# A nanobody against a bacterial CN hydrolase domain

The target was a bacterial CN hydrolase domain-containing protein, and the binder was a nanobody of 118 residues. All structures and effects on binding described here were computed, and none was measured.

Target sequence: MKTIKVGAAILNQTPLDWDGNRARIEKVLVEARTQGVSVLCLPEMCICGYGCEDAFLSPGLQETSLAVLAELLPQTRGMVATFGLPILFRNALFNTVCVVVDSQIERFVAKRFLAGDGLHY

Starting nanobody: EVQLLESGGGEVQPGGSLRLSCAASGFTFSDTAMHWYRQAPGKQREWVSTIFHDGSIIYAESVKGRFTISRDNAKNTLYLQMSSLRAEDTAVYYCARQDVTYSDDLVWGQGTLVTVKP

Folding the sequences together gives this model.
């Protein structure tokens, strides 16, 4: 029998508020660690926030999202965490999940095609 | 068929440098995310760095500032420039591609050994 503690967070992220979004994620990571959570699932698009539709085609969106992710990686030590962020594949923007294990990126998973999909927050 | 062939590994002294290459064929290289991973003897495989379609880059904390990932889409080649090498960097280094259509499908090369002598 294998037993792990799983957590899911609900965050009120603000579109393109990089500092605020990061701070709210950091607080949840600290809380999860304190409670002994082994796997933490963060919300879709938690890094950039929902409501970024005007910026989805901005050339800096992915680069900034990855910079914020890089700052968060060390804080996942000892747990598995998933982060939602936008990633461009083949000139199409995807809602992706970055799976991080013990501060290391395991993979990016494309969940949903965003561009041309009519998705609005 | 998809093929990834790593090269450039070898023995180096601490503080030394090496440049790894990954020659890719059988897919549209410019459309993919490319990764470097490494596996030390008796250890689990460890992510090193990723470079995306648009040139965005992210590094593992353990290599940030010492390693530089790059790609040459005209030559279908992925690179890893390693500097300030340490004993803990000793590992077999693998390149991997992430399928543009299925982001969780990784294709791996055969690996190239890097040994940093104590």
């Amino acid at each position: 029998m294998k037993t792990i503690k799983v957590g899911a967070a609900i965050l009120n992220q603000t579109p393109l508020d990089w500092d605020g979004n990061r701070a709210r994620i950091e607080k949840v990571l600290v809380e999860a660690r304190t409670q002994g959570v082994s796997v933490l699932c963060l919300p879709e698009m938690c890094i950039c926030g929902y409501g970024c539709e005007d910026a989805f085609l901005s050339p800096g969106l992915q680069e900034t999202s990855l910079a914020v992710l890089a700052e968060l990686l060390p804080q996942t030590r000892g747990m598995v965490a998933t982060f939602g962020l936008p990633i461009l594949f083949r000139n199409a923007l995807f809602n992706t999940v970055c799976v991080v294990v013990d501060s290391q990126i395991e993979r990016f998973v494309a969940k949903r095609f965003l561009a041309g999909d009519g998705l609005h927050y | 068929e998809v093929q990834l062939l790593e090269s450039g590994g070898g023995e180096v002294q601490p503080g030394g440098s090496l440049r790894l290459s990954c020659a890719a064929s059988g897919f549209t290289f410019s459309d993919t995310a490319m990764h470097w991973y490494r596996q030390a003897p008796g250890k689990q495989r460890e992510w090193v760095s990723t470079i995306f379609h648009d040139g965005s880059i992210i590094y593992a904390e353990s290599v940030k500032g010492r390693f530089t990932i790059s790609r040459d889409n005209a030559k279908n080649t992925l690179y890893l420039q390693m500097s300030s090498l340490r004993a803990e960097d000793t590992a077999v280094y693998y390149c991997a591609r992430q399928d543009v259509t299925y982001s969780d499908d990784l294709v791996w090369g055969q690996g190239t050994l890097v040994t940093v002598k104590p």

Residues are numbered sequentially along each chain, without an antibody numbering scheme.

In the starting model, the nanobody lay across a helix and neighbouring strands of the target. From CDR2, Phe52 rested against target Leu66, Ile87 and Phe108, and Ile58 against target Leu69, Ala70 and Ile105. Binder His53 touched target Leu88 and hydrogen-bonded to Asn91, while binder Asp54 bonded to target Gln62.

In CDR1, Asp31 met target Arg90. Binder Ala33 shared target Phe89 with CDR3 residues Gln98 and Val100, and Gln98 also bonded to the backbone of target Phe108. From the framework, Trp47 covered target Leu73, Gln104 and Ile105, and Tyr37 bonded to the backbone of target Glu106.

## Round 1: Asp31Gly, Ile58Val and Thr101Asp

Together, Asp31Gly, Ile58Val and Thr101Asp were predicted to diminish binding, so the starting design remained the running best. Binder Asp31 had leaned on target Arg90, Thr101 had grazed it, and Ile58 had filled a hydrophobic patch beside the target helix. The variant could not be placed reliably. Trimming side chains at 31 and 58 may have cost useful packing, but no single change could be blamed.

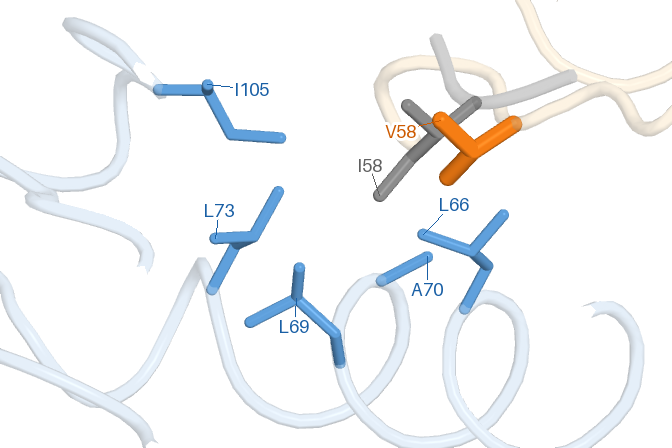
Ile58Val near target Leu69, Ala70 and Ile105, with the old side chain in gray, the new one in orange and target residues in blue. Each close-up shows one of several predicted models, with close polar atoms joined by dashes; the text follows the consensus of the predictions, so the two can differ.

## Round 2: Ser56Gln

Ser56Gln was expected to reduce affinity and was dropped. The serine, in CDR2, had only skimmed target Gln62, Glu63 and Leu66. No dependable model of the new complex emerged, although a longer side chain may have been hard to fit so close to the helix.

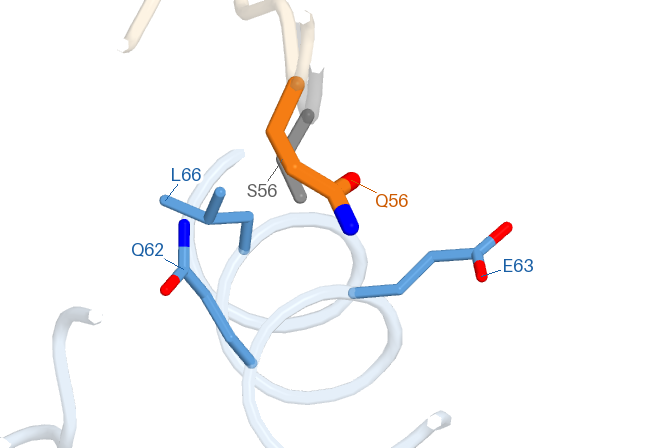
Ser56Gln beside target Gln62, Glu63 and Leu66.

## Round 3: Asp104Gln

Asp104Gln was predicted to boost binding, and the variant became the running best. The CDR3 aspartate had made only glancing contact with target Arg107 and Val109, whereas glutamine hydrogen-bonded to the backbone of target Ala110. Its greater reach and its amide, which can donate hydrogen bonds, probably helped. Elsewhere, binder His53 gained contact with target Arg90, and binder Ser56 bonded to target Gln62.

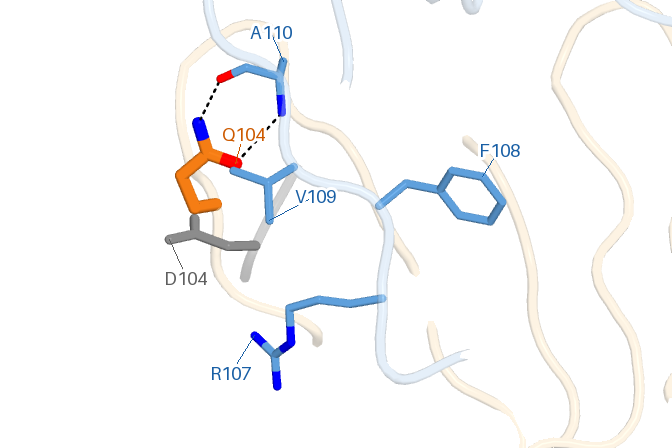
Asp104Gln alongside target Arg107, Val109 and Ala110.

## Round 4: Ala33Ile, His53Asp and Gln104Asp

The combination of Ala33Ile, His53Asp and the reversal Gln104Asp was expected to enhance affinity, and all three changes were carried forward. In the previous running best, Ala33 had scarcely reached target Phe89, but the larger isoleucine settled against the ring. Binder Asp53 kept the histidine's hydrogen bond to the backbone of target Arg90, while its packing shifted from target Leu88 and Arg90 to Phe89.

Binder position 104 gave up its bond to target Ala110, and Asp31 lost a salt bridge to target Arg90. Meanwhile, binder Tyr37, Trp47 and Gln98 gained contacts along the target strand. Better coverage of Phe89 plausibly helped outweigh the losses, though the contributions were not separated.

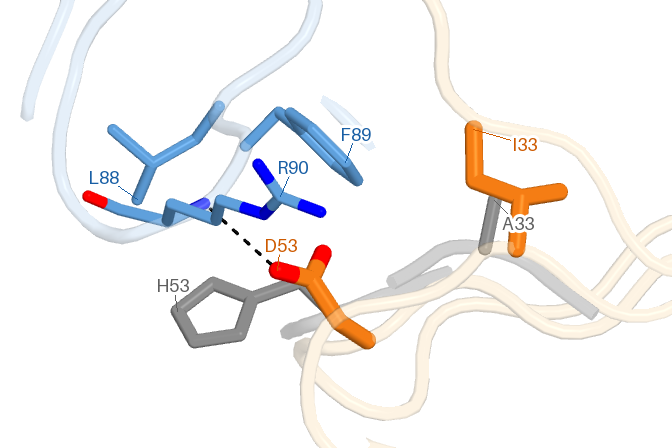
His53Asp and Ala33Ile around target Leu88, Phe89 and Arg90.

## Round 5: Ile33Leu and Ile58Trp

Pairing Ile33Leu with Ile58Trp was predicted to be deleterious, and neither was kept. Both new side chains retained the old contacts and reached target Phe108, and the tryptophan also bonded to the backbone of target Leu66. However, binder Trp47 lost its packing against target Gln104, and Asp54 its bond to target Gln62. Making room for the new shapes may have disturbed the surrounding fit.

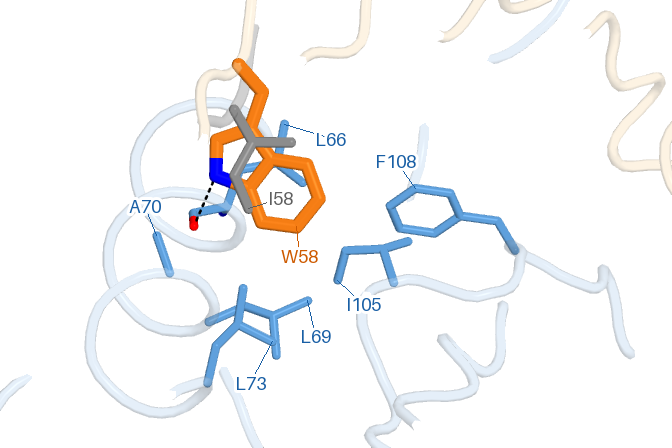
Ile58Trp among target Leu66, Leu69, Ala70, Ile105 and Phe108.

## Round 6: Ile33Phe

On its own, Ile33Phe was expected to reduce affinity, so isoleucine stayed. The ring touched target Ile87 as well as Phe89, binder Asp31 regained its salt bridge, and Asp104 met target Val109. Against this, the backbone hydrogen bond between binder Val100 and target Ala110 disappeared. The bulkier residue may have nudged CDR3 out of place.

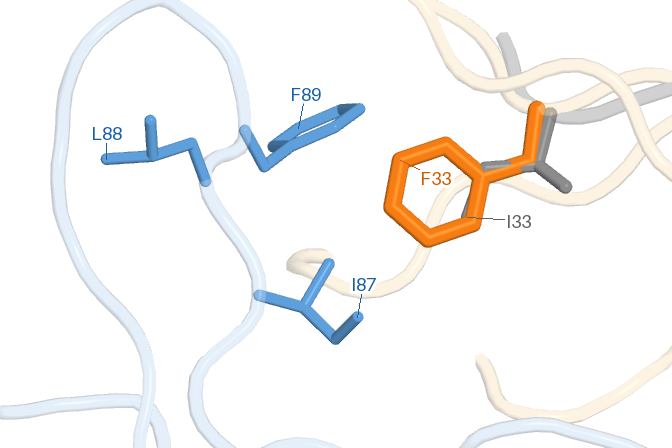
Ile33Phe next to target Ile87, Leu88 and Phe89.

## Round 7: Asp53Gly

Asp53Gly was predicted to be roughly neutral, and the running best kept aspartate. That residue had touched target Phe89 and bonded to the backbone of Arg90, while glycine made no lasting contact. Those interactions apparently added little overall, perhaps because a carboxylate must shed water to form them.

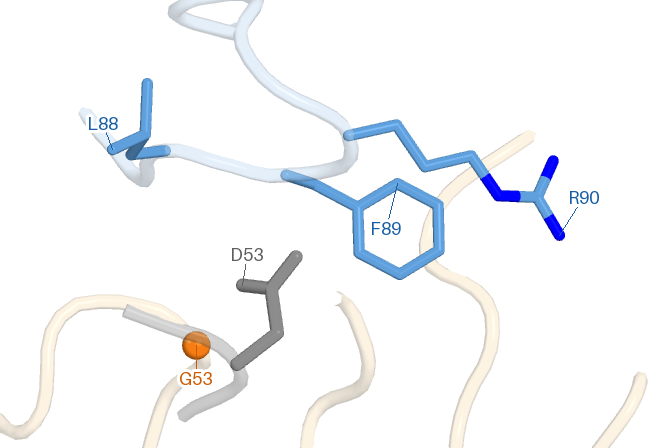
Asp53Gly facing target Leu88, Phe89 and Arg90.

## Round 8: Ser56Glu and Val100Trp

Ser56Glu with Val100Trp was predicted to diminish binding and was set aside. Binder Glu56 traded the serine's bond to target Gln62 for contact with Glu63, a residue of like charge. Binder Trp100 spread beyond the valine's partners, target Phe89 and Phe108, onto Ile87, Phe94, Thr96 and Ala110, and bonded to the backbone of Phe108 instead of Ala110. Binder Tyr37, Trp47 and Asp54 all lost contacts. Repulsion, crowding or both could have been responsible.

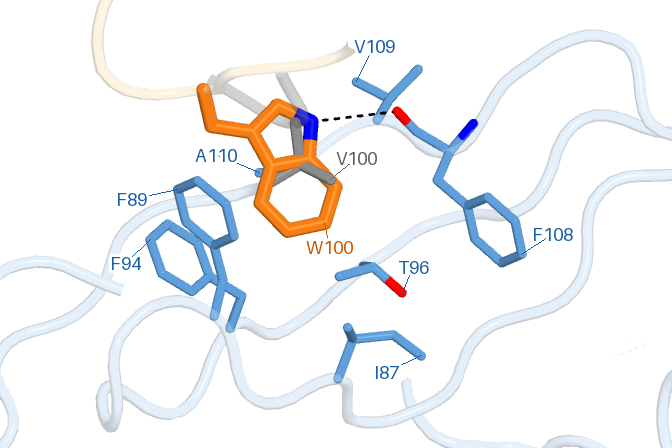
Val100Trp with target Ile87, Phe89, Phe94, Thr96 and Phe108.

## Round 9: Val100Leu and Thr101Glu

Val100Leu and Thr101Glu were jointly predicted to be beneficial, giving a new running best. Leucine lost the valine's backbone bond to target Ala110, but kept Phe89 and Phe108 and added Ile87. Where the threonine had lacked a stable partner, glutamate formed a salt bridge with target Arg90 and lay against Phe94. Binder Asp31 also paired with Arg90. The changes appeared to suit a hydrophobic patch with a positive rim, though neither was tested alone.

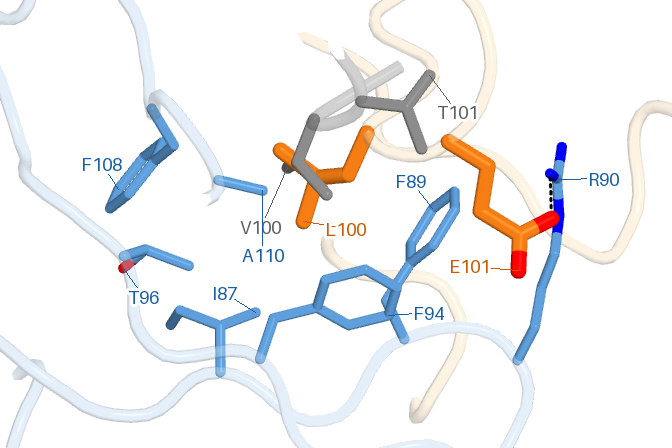
Val100Leu and Thr101Glu near target Ile87, Phe89, Arg90, Phe94 and Phe108.

## Round 10: Gln98Val, Leu100Phe and Asp105Glu

Lower affinity was expected from Gln98Val, Leu100Phe and Asp105Glu, and the running best stood. Binder Phe100 covered more of the target's strands than leucine had. Yet Val98 could not make the glutamine's hydrogen bond to the backbone of target Phe108, and Glu105 merely brushed target Arg107, where aspartate had formed a salt bridge. Framework Tyr37 and Trp47 lost contacts too. The extra hydrophobic coverage seemingly failed to repay these losses.

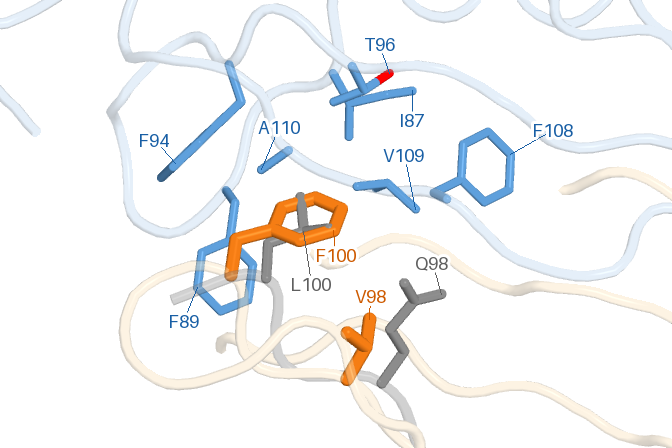
Leu100Phe and Gln98Val beside target Ile87, Phe89, Phe94 and Phe108.

## Round 11: Phe52Trp and Leu106Arg

Phe52Trp plus Leu106Arg was predicted to diminish binding sharply, and both were discarded. Tryptophan reached the same target residues as phenylalanine, so its bulk brought no new partner. In CDR3, Leu106 had rested on target Arg107. Its replacement formed a salt bridge and a backbone-directed hydrogen bond with target Glu106, but put positive charge close to Arg107. Binder Ile58, Gln98 and Asp104 lost contacts, consistent with crowding or repulsion.

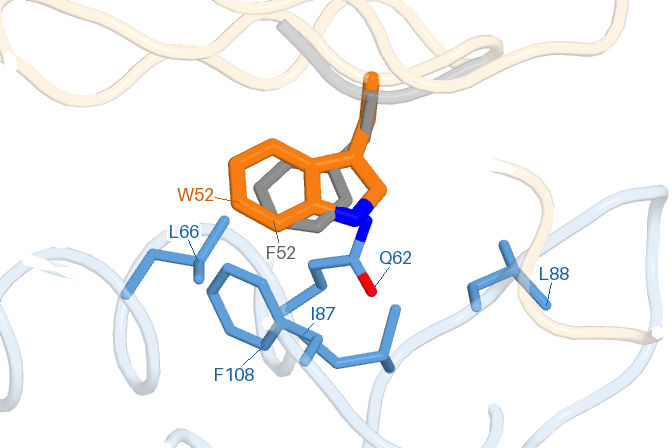
Phe52Trp among target Leu66, Ile87 and Phe108.

## Round 12: Phe52Tyr, Leu100Glu and Asp105Thr

Phe52Tyr, Leu100Glu and Asp105Thr were expected to reduce affinity greatly and were not adopted. With no trustworthy placement of the variant, only the old contacts offered clues. The changes put a hydroxyl and a charge on binder residues that had faced hydrophobic target Ile87 and Phe108, and removed the charge that had paired with target Arg107. Any of these could have been costly.

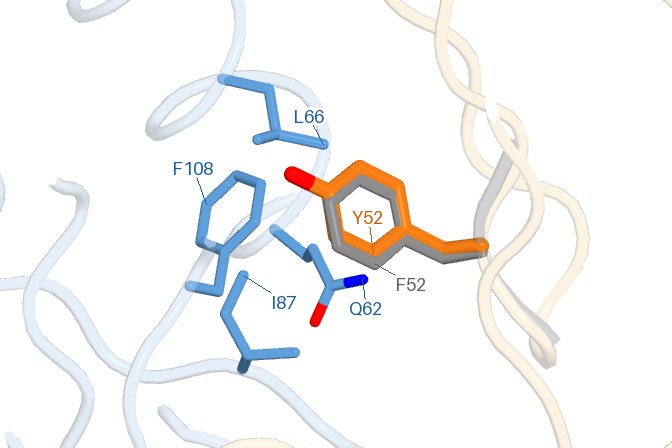
Phe52Tyr laid onto the earlier design's pose, near target Leu66, Ile87 and Phe108.

## Round 13: Ser56Asn, Ile58Asn and Asp104Met

A deleterious effect was predicted for Ser56Asn, Ile58Asn and Asp104Met, leaving the running best unchanged. Binder Asn56 touched target Glu63 and Leu66 but lacked the bond to Gln62. Binder Asn58 stayed on target Leu66 and bonded to its backbone, yet let go of Leu69 and Ala70. Binder Met104 kept a backbone bond to target Arg107 and added Val109. Placing a polar residue on the helix's hydrophobic face was one plausible cost.

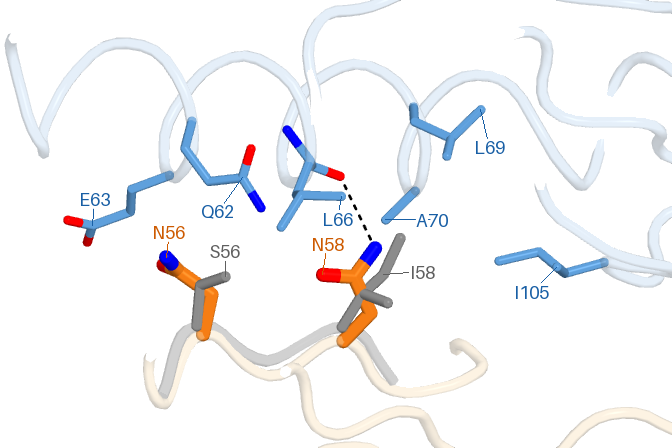
Ile58Asn and Ser56Asn along target Gln62, Glu63, Leu66, Leu69 and Ala70.

## Round 14: Asp104Pro

Asp104Pro was expected to leave affinity about the same, and aspartate was retained. Proline preserved the hydrogen bond to target Arg107 and added contact with Val109. That bond came from the binder's backbone, which may explain why the acidic side chain was dispensable.

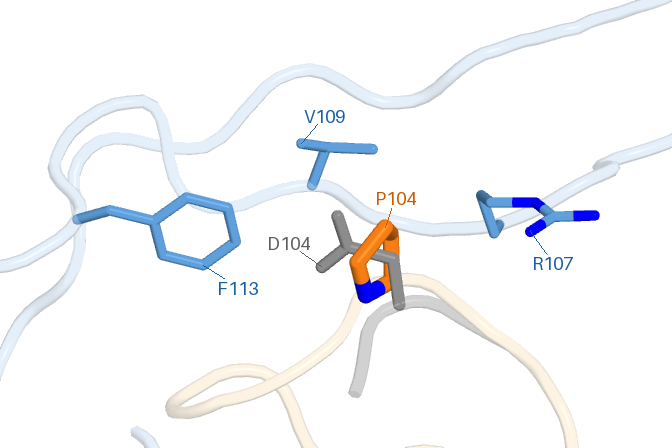
Asp104Pro near target Arg107, Val109 and Phe113.

## Round 15: Phe52Glu and Gln98Asp

Combining Phe52Glu and Gln98Asp was predicted to be strongly deleterious, so neither went forward. Both original residues had lain against target Phe108, and the glutamine had bonded to its backbone. The variant found no convincing binding position. Carboxylates are costly to bury and probably suited this hydrophobic centre poorly.

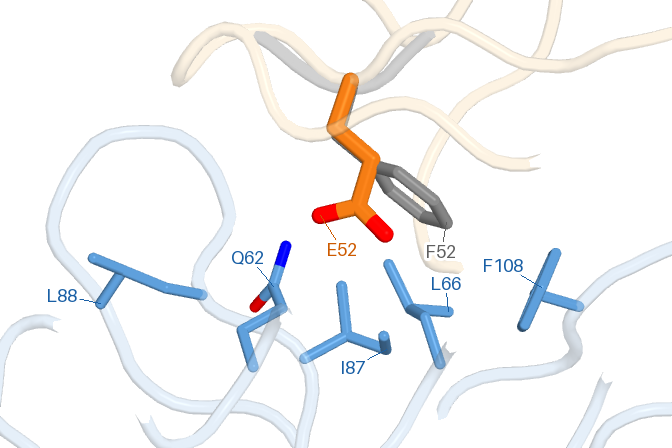
Phe52Glu overlaid on the earlier design's pose, with target Leu66, Ile87 and Phe108.

## Round 16: Asp53Arg, Ser56Asp and Glu101Asp

Asp53Arg, Ser56Asp and Glu101Asp were predicted to diminish binding severely and were rejected. The original residues had engaged target Gln62, Phe89, Arg90 and Phe94. The modelled nanobody now sat differently, with salt bridges from Arg53 to target Glu26 and from Asp56 to target Lys27, while Asp101 had no consistent partner. These new pairings apparently could not replace the earlier interface.

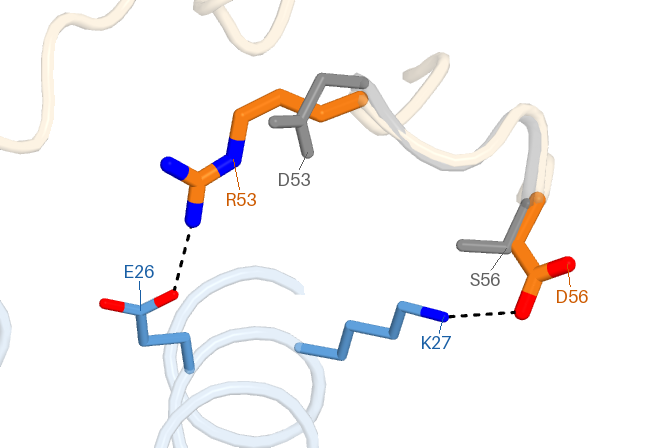
Asp53Arg and Ser56Asp beside target Glu26 and Lys27, with the old binder laid onto the new pose.

## Round 17: Asp31Ser, Phe52Glu and Glu101Pro

With Asp31Ser, Phe52Glu and Glu101Pro, affinity was expected to fall steeply, and the running best was kept. The complex could not be modelled with confidence. The changes removed the salt bridges from binder positions 31 and 101 to target Arg90 and replaced a hydrophobic ring with a charge, so both rim and centre may have suffered.

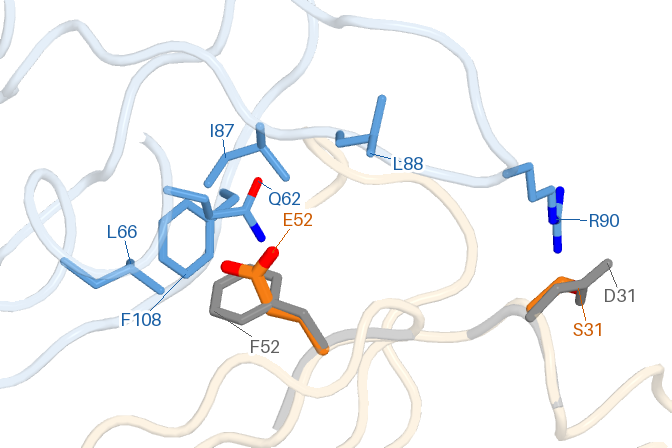
Phe52Glu and Asp31Ser superimposed on the earlier design's pose, near target Leu66, Ile87, Arg90 and Phe108.

## Round 18: Asp53Tyr

Asp53Tyr was predicted to be deleterious and was not kept. Tyrosine touched target Leu88 as well as Phe89, but lost the bond to the backbone of Arg90. Binder Asp31 also lost its backbone bond to that arginine, although Asp104 gained contact with target Val109. Since glycine had been tolerated here, the ring's bulk was a likelier cause than the missing aspartate.

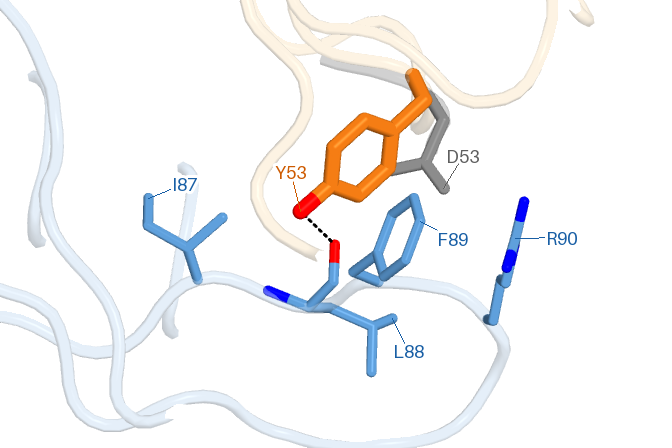
Asp53Tyr next to target Leu88, Phe89 and Arg90.

## The final design and the target's preferences

The best design overall came from round 9 and was predicted to bind far better than the start. It carried Ala33Ile, His53Asp, Val100Leu and Thr101Glu.

Final nanobody: EVQLLESGGGEVQPGGSLRLSCAASGFTFSDTIMHWYRQAPGKQREWVSTIFDDGSIIYAESVKGRFTISRDNAKNTLYLQMSSLRAEDTAVYYCARQDLEYSDDLVWGQGTLVTVKP

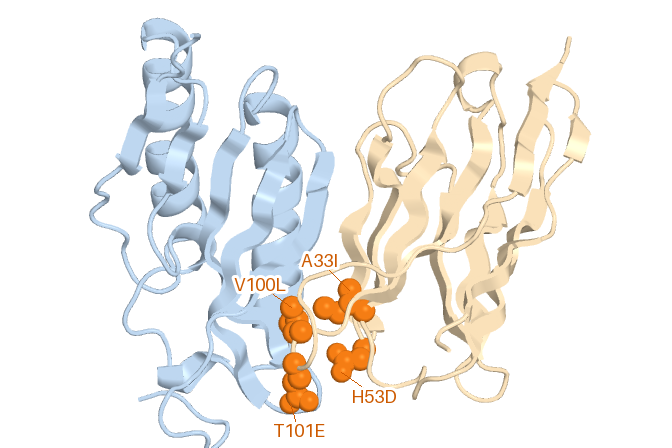
The whole final complex, with the target in pale blue, the binder in pale orange and side chains that differ from the start as orange spheres.

The predictions favored a hydrophobic centre built from moderately sized side chains: binder Phe52 and Leu100 on target Ile87 and Phe108, Ile33 on target Phe89, and Ile58 on the target helix. Binder Tyr37, Trp47 and Gln98 held the adjoining target strand. At the rim, the favored design set Asp31, Asp99 and Glu101 against target Arg90, Asp105 against target Arg107, and Asp54 and a small Ser56 against target Gln62. Binder positions 53 and 104 were more forgiving, accepting glycine and proline respectively, and glutamine at 104 was predicted to help in the starting design.

Single changes argued against an aromatic ring at binder position 33 or 53 and against glutamine at 56. Less directly, combined changes argued against tryptophan at 52 or 58, aromatics at 100, polar or charged residues in the hydrophobic centre, replacing Gln98, and positive charge near target Arg107. Overall, the predictions favored side chains that filled their patch without displacing the hydrogen bonds and salt bridges around it.